# Fitting a nanobody to an ACT domain

How do you bind a surface that is greasy in one place and charged right next door? Our site, on an ACT domain-containing protein from Planctomycetota, sets exposed hydrophobic side chains on strands and loops beside arginines, glutamates and a lysine. A binder has to cover the first kind without leaving the second stranded, away from water and without a partner.

Here is the target: MRIVKQLAVFLENQPGALLRVTEDLAKNSINILALAVSDTVDHAVVRLVVDEPKKATHLLGEAGVLVVENDLVEVNVANDPGQLTRICKTLETIGSNIEYAYGSAPKDGNSLIYLRIKDAESVLEKLKNEDF

And here is our starting nanobody: QVQLQESGGGLVQAGGSLRLSCAASGSTGAFQIMGWYRQAPGKLRELVAAINLDGSTNYADSVKGRFTISRDNAKNTVYLQMNSLKAEDTAVYYCNAIGEINGREYLYWGQGTQVTVSS

Computed backbone of the complex, before any changes:
Amino acid sequence: MRIVKQLAVFLENQPGALLRVTEDLAKNSINILALAVSDTVDHAVVRLVVDEPKKATHLLGEAGVLVVENDLVEVNVANDPGQLTRICKTLETIGSNIEYAYGSAPKDGNSLIYLRIKDAESVLEKLKNEDF
Amino acid sequence: QVQLQESGGGLVQAGGSLRLSCAASGSTGAFQIMGWYRQAPGKLRELVAAINLDGSTNYADSVKGRFTISRDNAKNTVYLQMNSLKAEDTAVYYCNAIGEINGREYLYWGQGTQVTVSS
């Protein structure tokens, strides 16, 4: 388990907006490790986990793209039933709530799960005392 | 409902100064980012300056050294001090803010205030 940066990228709901962001990242050799899209009334929020978050934030900021950095808890779980349930039970016991979660594609029989949790560093310390 | 209201725009001679203010109402907490964008006639909207909750700032190259962004978290207000104004600074200036509710980010825009720099 570790803390990673999420980029929350704010895009107007116009054709090609996401394409331009992904092209800029690719031209600068930045890999997208995970992605989730949320629509709002006036815009889309694209949540990205990338391999070079400081470089990505700088690149997008210079292009005038609104980006917020947030902490996520990254969890590597075996692709077995009930693994997410164990994490959720532990979080309930310590009084923490998952605001949202998303995953990456499975690799080598494991999946990476990204959790948005308030006070992520404190929660990570408590989760490390459990065998995950 | 979060609402952003800009003030402080107007007509100023080149070399002069203006201070823009933007007050947010309807929020129950501090914003993650507050900032200023501008749009001149016939041009795309561009970033002017942004300030994070921790006080770190980002400026467009065209305004570095002339403009200073600051914020007052107790008043949920962001300021833009604009010094050494040039004709090319003429634009509508928009305040924005990004807030978080239950882990989700929301983007808010003001109505804009006109800044006109006469030569």
């Amino acid at each position: 388990m570790r803390i990673v940066k999420q980029l929350a990228v704010f895009l107007e709901n116009q054709p090609g907006a996401l394409l331009r962001v992904t092209e800029d990242l690719a031209k600068n050799s930045i890999n997208i490790l995970a992605l989730a899209v949320s629509d709002t009334v006036d815009h889309a929020v694209v949540r990205l986990v990338v391999d070079e978050p400081k470089k990505a934030t700088h690149l997008l900021g210079e292009a005038g793209v609104l980006v917020v950095e947030n902490d996520l808890v990254e969890v590597n779980v075996a692709n077995d039933p009930g693994q997410l349930t164990r994490i959720c039970k532990t979080l309930e016991t310590i009084g923490s709530n998952i605001e949202y979660a998303y995953g990456s594609a499975p690799k080598d029989g494991n999946s990476l799960i990204y959790l948005r949790i308030k006070d992520a560093e404190s929660v990570l310390e408590k989760l490390k005392n459990e065998d995950f | 409902q979060v609402q952003l209201q800009e003030s402080g725009g107007g007509l100023v001679q080149a070399g002069g100064s203006l201070r823009l203010s933007c007050a947010a109402s309807g929020s129950t907490g501090a914003f993650q980012i507050m900032g200023w964008y501008r749009q001149a006639p016939g041009k795309l909207r561009e970033l002017v300056a942004a300030i994070n909750l921790d006080g770190s700032t980002n400026y467009a190259d065209s305004v570095k050294g002339r403009f200073t962004i600051s914020r007052d978290n107790a008043k949920n207000t962001v300021y833009l001090q604009m010094n050494s104004l040039k004709a090319e600074d003429t634009a509508v200036y928009y305040c924005n803010a990004i807030g978080e509710i239950n882990g989700r980010e929301y983007l808010y825009w003001g109505q804009g205030t006109q800044v006109t720099v006469s030569s």

We number straight along each chain, with no antibody numbering scheme. Every structure and every change in binding here comes from a computer prediction, not from an experiment.

At the outset, the binder's CDR3 lies across the target's F10, L66 and V68 and forms salt bridges with its R47 and R116. The binder's framework also joins in, with Y37 and L47 against the target's G64. Each trial makes one change to the current lead, which begins as this starting design.

## Q32L

We begin in the binder's CDR1, where Q32 just grazes the target's V68, and swap in leucine. Predicted binding is essentially unchanged. The leucine does rest against V68, but that extra hydrophobic contact seems to be worth little, and we keep glutamine.

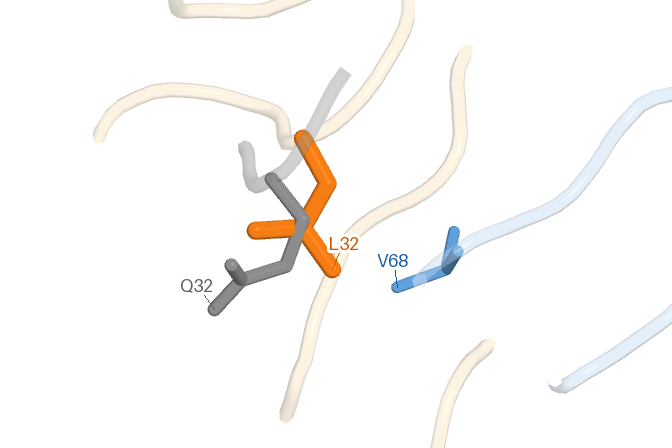
Q32L beside the target's V68, with the old side chain in gray, the new one in orange and target residues in blue. Dashes in these pictures mark polar contacts in a single prediction; the text goes by what most predictions agree on, which may be fewer bonds.

## E105Q

In CDR3, the binder's E105 lies on the target's A8 and F10, pairs with R47 and hydrogen bonds to N70. Glutamine keeps the shape and drops the charge. This is expected to hurt. The variant has no reliable pose to inspect, but a neutral amide cannot make the salt bridge, which is the likely loss.

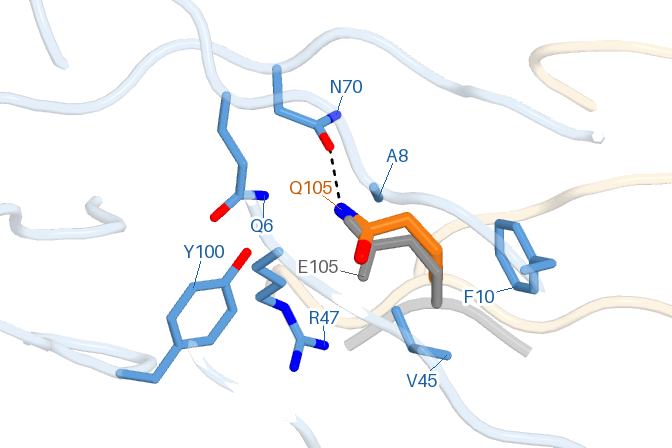
E105Q with the target's A8, F10, R47 and N70.

## R104K

Next door, the binder's R104 sits near another positive charge, the target's R47. We try lysine, and predicted binding is reduced, with the complex left uncertain. Lysine retains the like charge while giving up arginine's broad hydrogen-bonding group. That may matter, though the starting contacts don't explain the result.

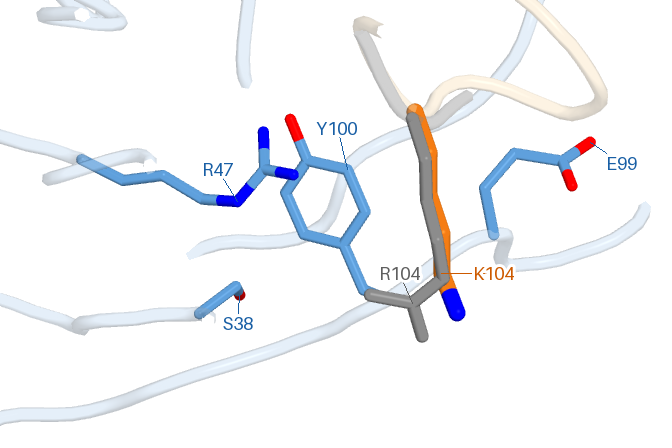
R104K with the target's S38, R47, E99 and Y100.

## E105S

Back to the binder's E105, with its contacts to the target's A8, F10, R47 and N70, and this time we put in serine. The change is predicted to be deleterious. No dependable pose emerges; presumably a short, neutral side chain can replace neither the packing nor the charge pair.

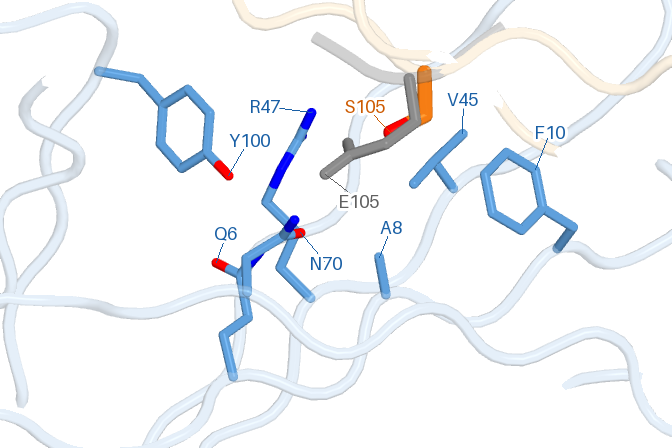
E105S with the target's A8, F10, R47 and N70.

## L107Y

Further along CDR3, the binder's L107 nestles against the target's F10, H43 and L66. What happens with tyrosine? Predicted binding is reduced, and the variant cannot be placed with confidence. A rigid ring tipped with a hydroxyl may fit poorly in the space leucine occupies.

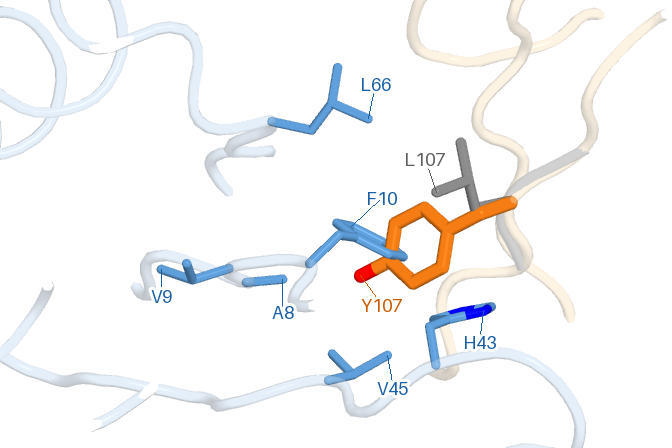
L107Y, laid onto the earlier design's pose, with the target's F10, H43 and L66.

## N102A

The binder's N102, also in CDR3, makes only glancing contact with the target's E99. Trimming it to alanine is predicted to be neutral. The amide probably contributes little, although the variant's pose is too uncertain to say much more. Asparagine stays.

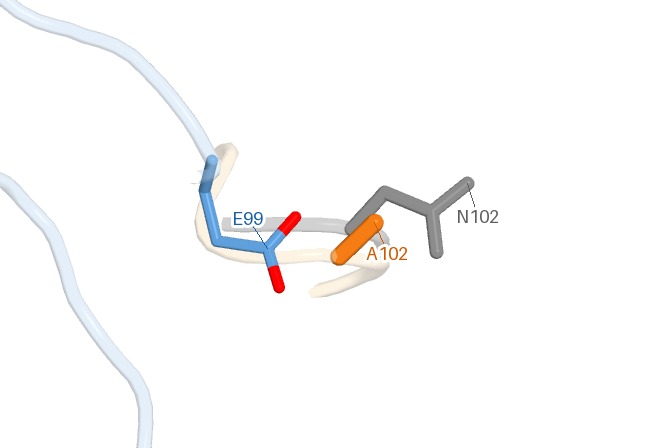
N102A beside the target's E99.

## E105T

Now threonine replaces the binder's E105, which covers the target's A8 and F10 and reaches R47 and N70. This change is expected to hurt, and there is no trustworthy pose. Threonine offers a methyl group that serine lacks, but all three replacements so far are uncharged, which points toward the salt bridge with R47.

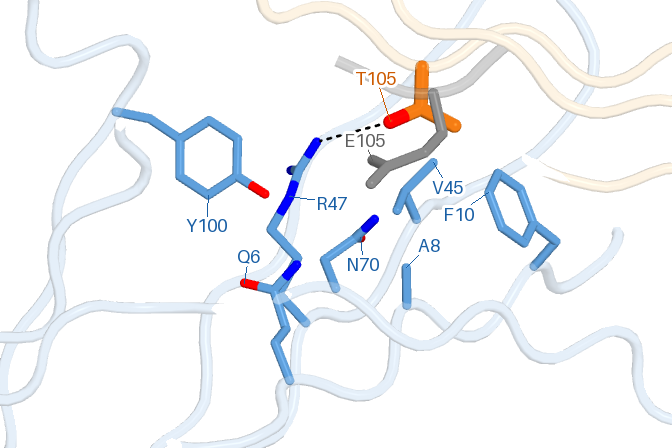
E105T with the target's A8, F10, R47 and N70.

## G103L

The binder's G103 in CDR3 only skims the target's R47, E99, Y100 and R116. We give it a leucine side chain. Predicted binding is greatly improved, and this becomes the current lead.

L103 settles against the target's E99, R116, I117 and K118, while the binder's R104 gains a hydrogen bond to the backbone of E99. Why would leucine suit such charged company? Those long side chains have hydrocarbon stems, and leucine can plausibly lie on them while their tips stay in water. Replacing glycine may also steady the loop.

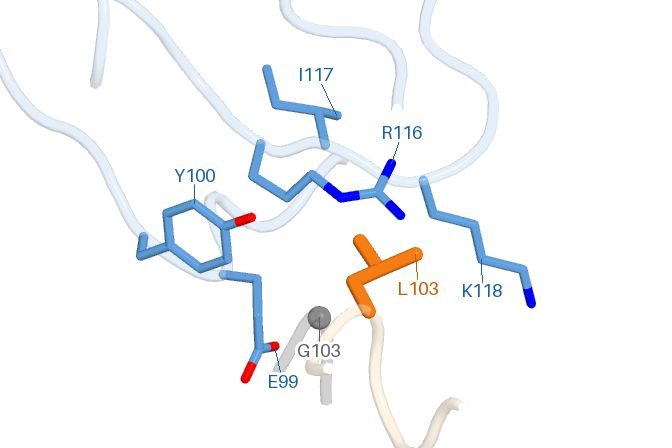
G103L with the target's E99, Y100, R116, I117 and K118.

## L103K

We take the binder's new L103, lying against the target's E99, R116, I117 and K118, and make it lysine. The change is predicted to be strongly deleterious. Lysine still touches E99, R116 and K118, but it loses I117 and brings a positive charge close to R116. Repulsion and poorer packing probably outweigh a hydrogen bond gained between the binder's Y37 and the backbone of the target's G64. We keep leucine.

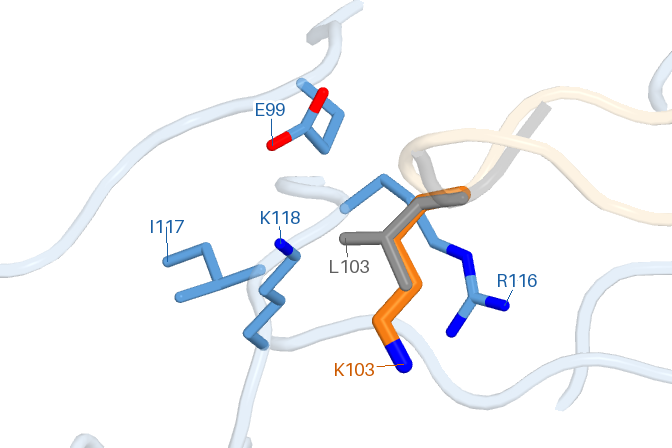
L103K with the target's E99, R116, I117 and K118.

## N102K

The binder's N102 still just brushes the target's E99, and here it becomes lysine. Predicted binding is about the same. Despite its opposite charge, the lysine hardly meets E99 and forms no salt bridge. The binder's R104 is no longer close to the target's R47, but that brings no evident benefit, and the current lead stands.

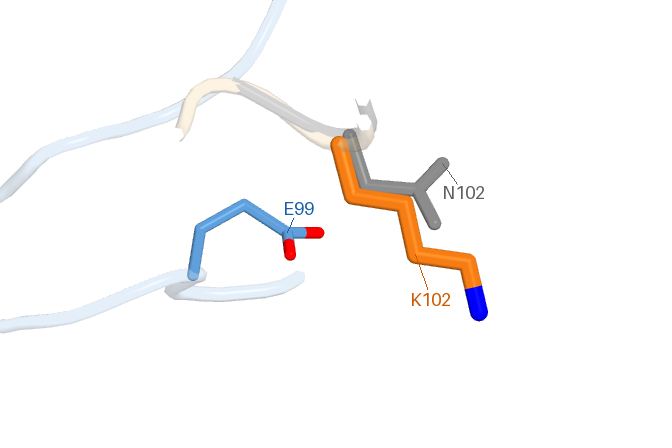
N102K beside the target's E99.

## I98Y

The binder's I98, in CDR3, spans the target's hydrophobic F10, L66 and V68. We replace it with tyrosine. This is expected to hurt badly.

The ring keeps F10 and V68 but loses L66, and the binder's I33, Y37 and L47 all lose packing too. There are gains: the binder's E105 hydrogen bonds to the target's Q6 and Y100, and its L107 reaches L66. Still, the bulkier residue appears to lever part of the binder off the surface.

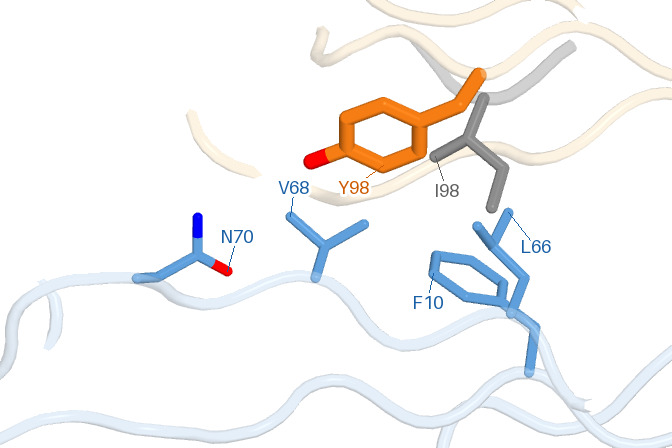
I98Y with the target's F10, L66, V68 and N70.

## L103P

Proline now takes the place of the binder's L103, which rests on the target's E99, R116, I117 and K118. Predicted binding is sharply reduced, with no convincing pose. Proline is nonpolar, but it lacks leucine's reach and constrains the backbone, and either could spoil the fit.

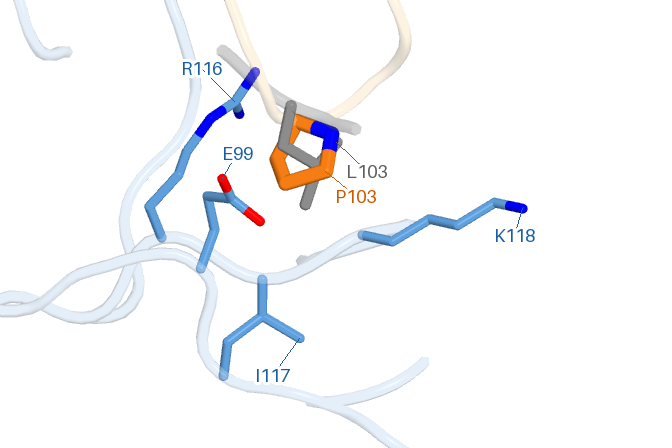
L103P with the target's E99, R116, I117 and K118.

## L107I

In the current lead, the binder's L107 touches the target's F10 and H43. Isoleucine moves the branch point while keeping the size. The change is predicted to be neutral. I107 holds on to H43 and lets go of F10, so an aliphatic group of this size seems to have some latitude here. Leucine remains.

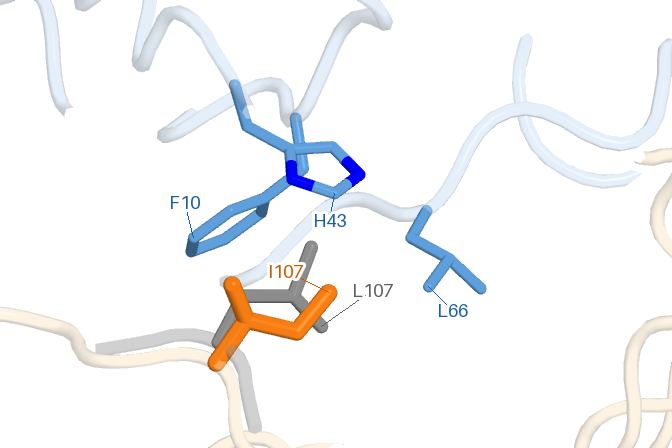
L107I with the target's F10, H43 and L66.

## I33L

Here is the reverse swap, in CDR1, where the binder's I33 sits on the target's V68. With leucine, predicted binding is improved, and we carry the change forward.

L33 touches the same valine, so look at what happens elsewhere. The binder's Y37 hydrogen bonds to the backbone of the target's G64, its N58 meets E62, and its L107 meets L66, while its R104 leaves Y100. The different branching may let the whole nanobody seat a little better.

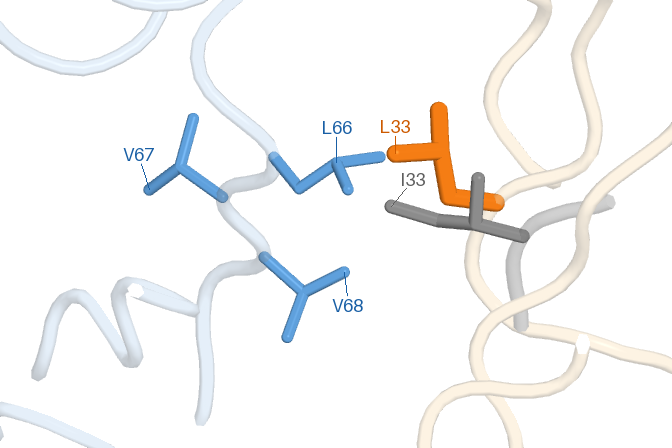
I33L with the target's L66, V67 and V68.

## I98R

We put arginine in place of the binder's I98, amid the target's F10, L66 and V68. The change is predicted to be deleterious. R98 retains only F10. The binder's L33, L47 and A50 now contact L66, but its Q32 and L33 lose V68, and its Y37 loses the bond to G64. As with tyrosine, a larger side chain with a polar end seems to unsettle this hydrophobic patch.

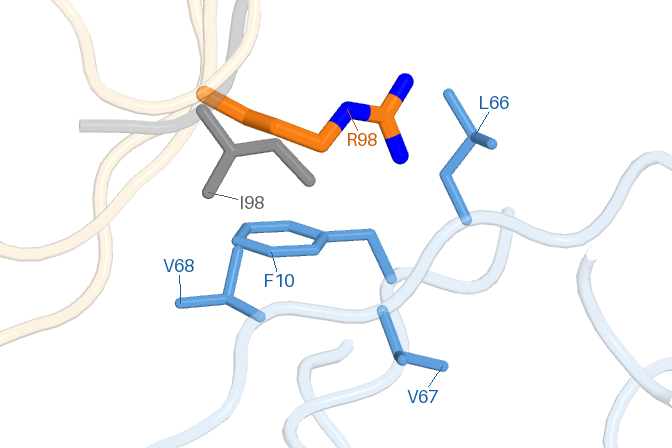
I98R with the target's F10, L66, V67 and V68.

## L107V

The binder's L107 now lies against the target's F10 and L66, and we shorten it to valine. Predicted binding is reduced. Valine keeps F10 but no longer reaches L66. Since isoleucine was tolerated and tyrosine was not, the simplest reading is that this position prefers a medium-sized aliphatic side chain.

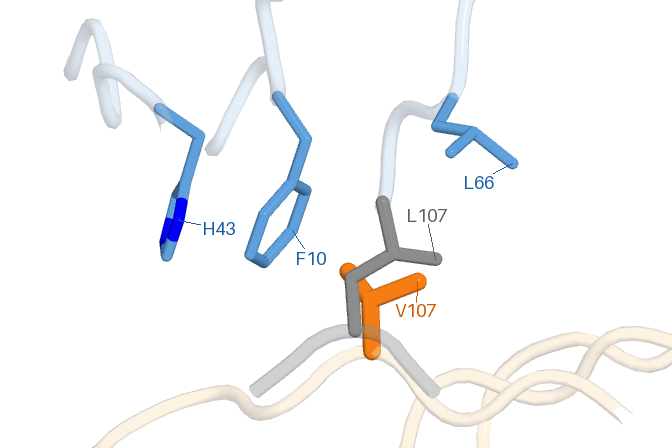
L107V with the target's F10, H43 and L66.

## E105Y

In the current lead, the binder's E105 rests on the target's A8, F10 and N70 and pairs with R47. We try tyrosine, and it is expected to hurt considerably. The pose is unresolved. A ring could in principle stack against arginine, but here it probably adds awkward bulk to the loss of charge shared by every replacement at this position.

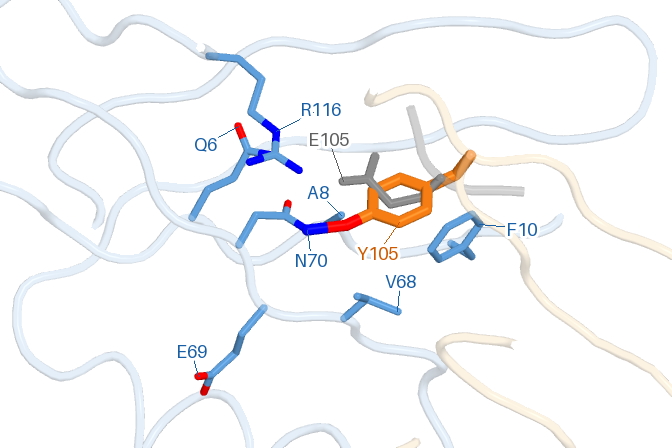
E105Y with the target's A8, F10, N70 and R116.

## N52H

Over in CDR2, the binder's N52 has no consistent contact with the target. We change it to histidine. This is predicted to be beneficial, and the variant becomes the current lead.

H52 only grazes the target's T57 and V67, which hardly explains the gain. But the target's E62, on a helix, picks up a hydrogen bond from the backbone of the binder's Y59 and a salt bridge with its K64. Histidine may act indirectly, by shifting how this flank meets the helix.

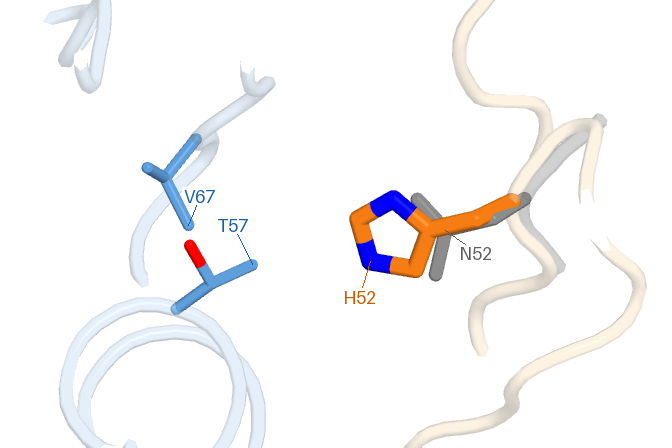
N52H with the target's T57 and V67.

## What this target wants

The best design overall combines G103L, I33L and N52H. Its modelled interface is confident, and its predicted binding is greatly improved over the start.

Here is its sequence: QVQLQESGGGLVQAGGSLRLSCAASGSTGAFQLMGWYRQAPGKLRELVAAIHLDGSTNYADSVKGRFTISRDNAKNTVYLQMNSLKAEDTAVYYCNAIGEINLREYLYWGQGTQVTVSS

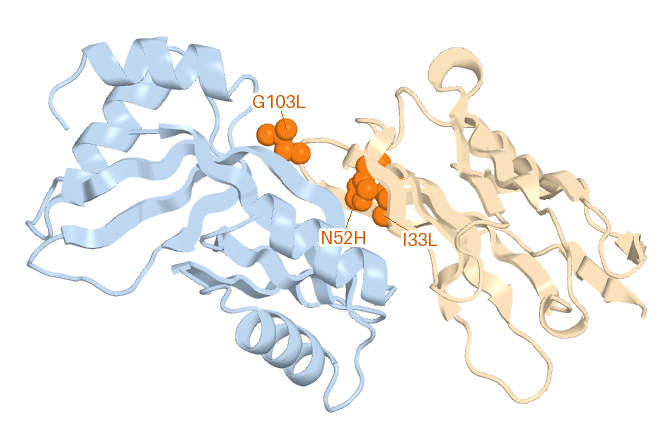
The whole final complex, with the target in pale blue, the binder in pale orange and the side chains that differ from the start as orange spheres.

So what do the predictions favor? Over the target's F10, L66 and V68, they favor medium-sized aliphatic residues on the binder: isoleucine at 98, leucine at 33, and leucine or perhaps isoleucine at 107. Tyrosine or arginine at 98, and tyrosine or valine at 107, are expected to hurt.

In the charged region, they favor glutamate at binder position 105, facing the target's R47, over every neutral replacement tried. They favor leucine at 103, against the target's E99, R116, I117 and K118, where lysine and proline are best avoided. Arginine is preferred to lysine at 104, and in the final model it forms a salt bridge with the target's E99. The binder's E100 also pairs with the target's R116, though no trial tests it.

On the flank, the predictions favor histidine at binder position 52, with the binder's N58, Y59 and K64 engaging the target's E62, and its Y37 and L47 covering G64. The changes tried at binder positions 32 and 102 make little difference. Overall, the predictions favor a binder that covers the hydrophobic patch without crowding it, keeps an acid opposite the target's R47, and lays leucine rather than a positive charge beside its R116.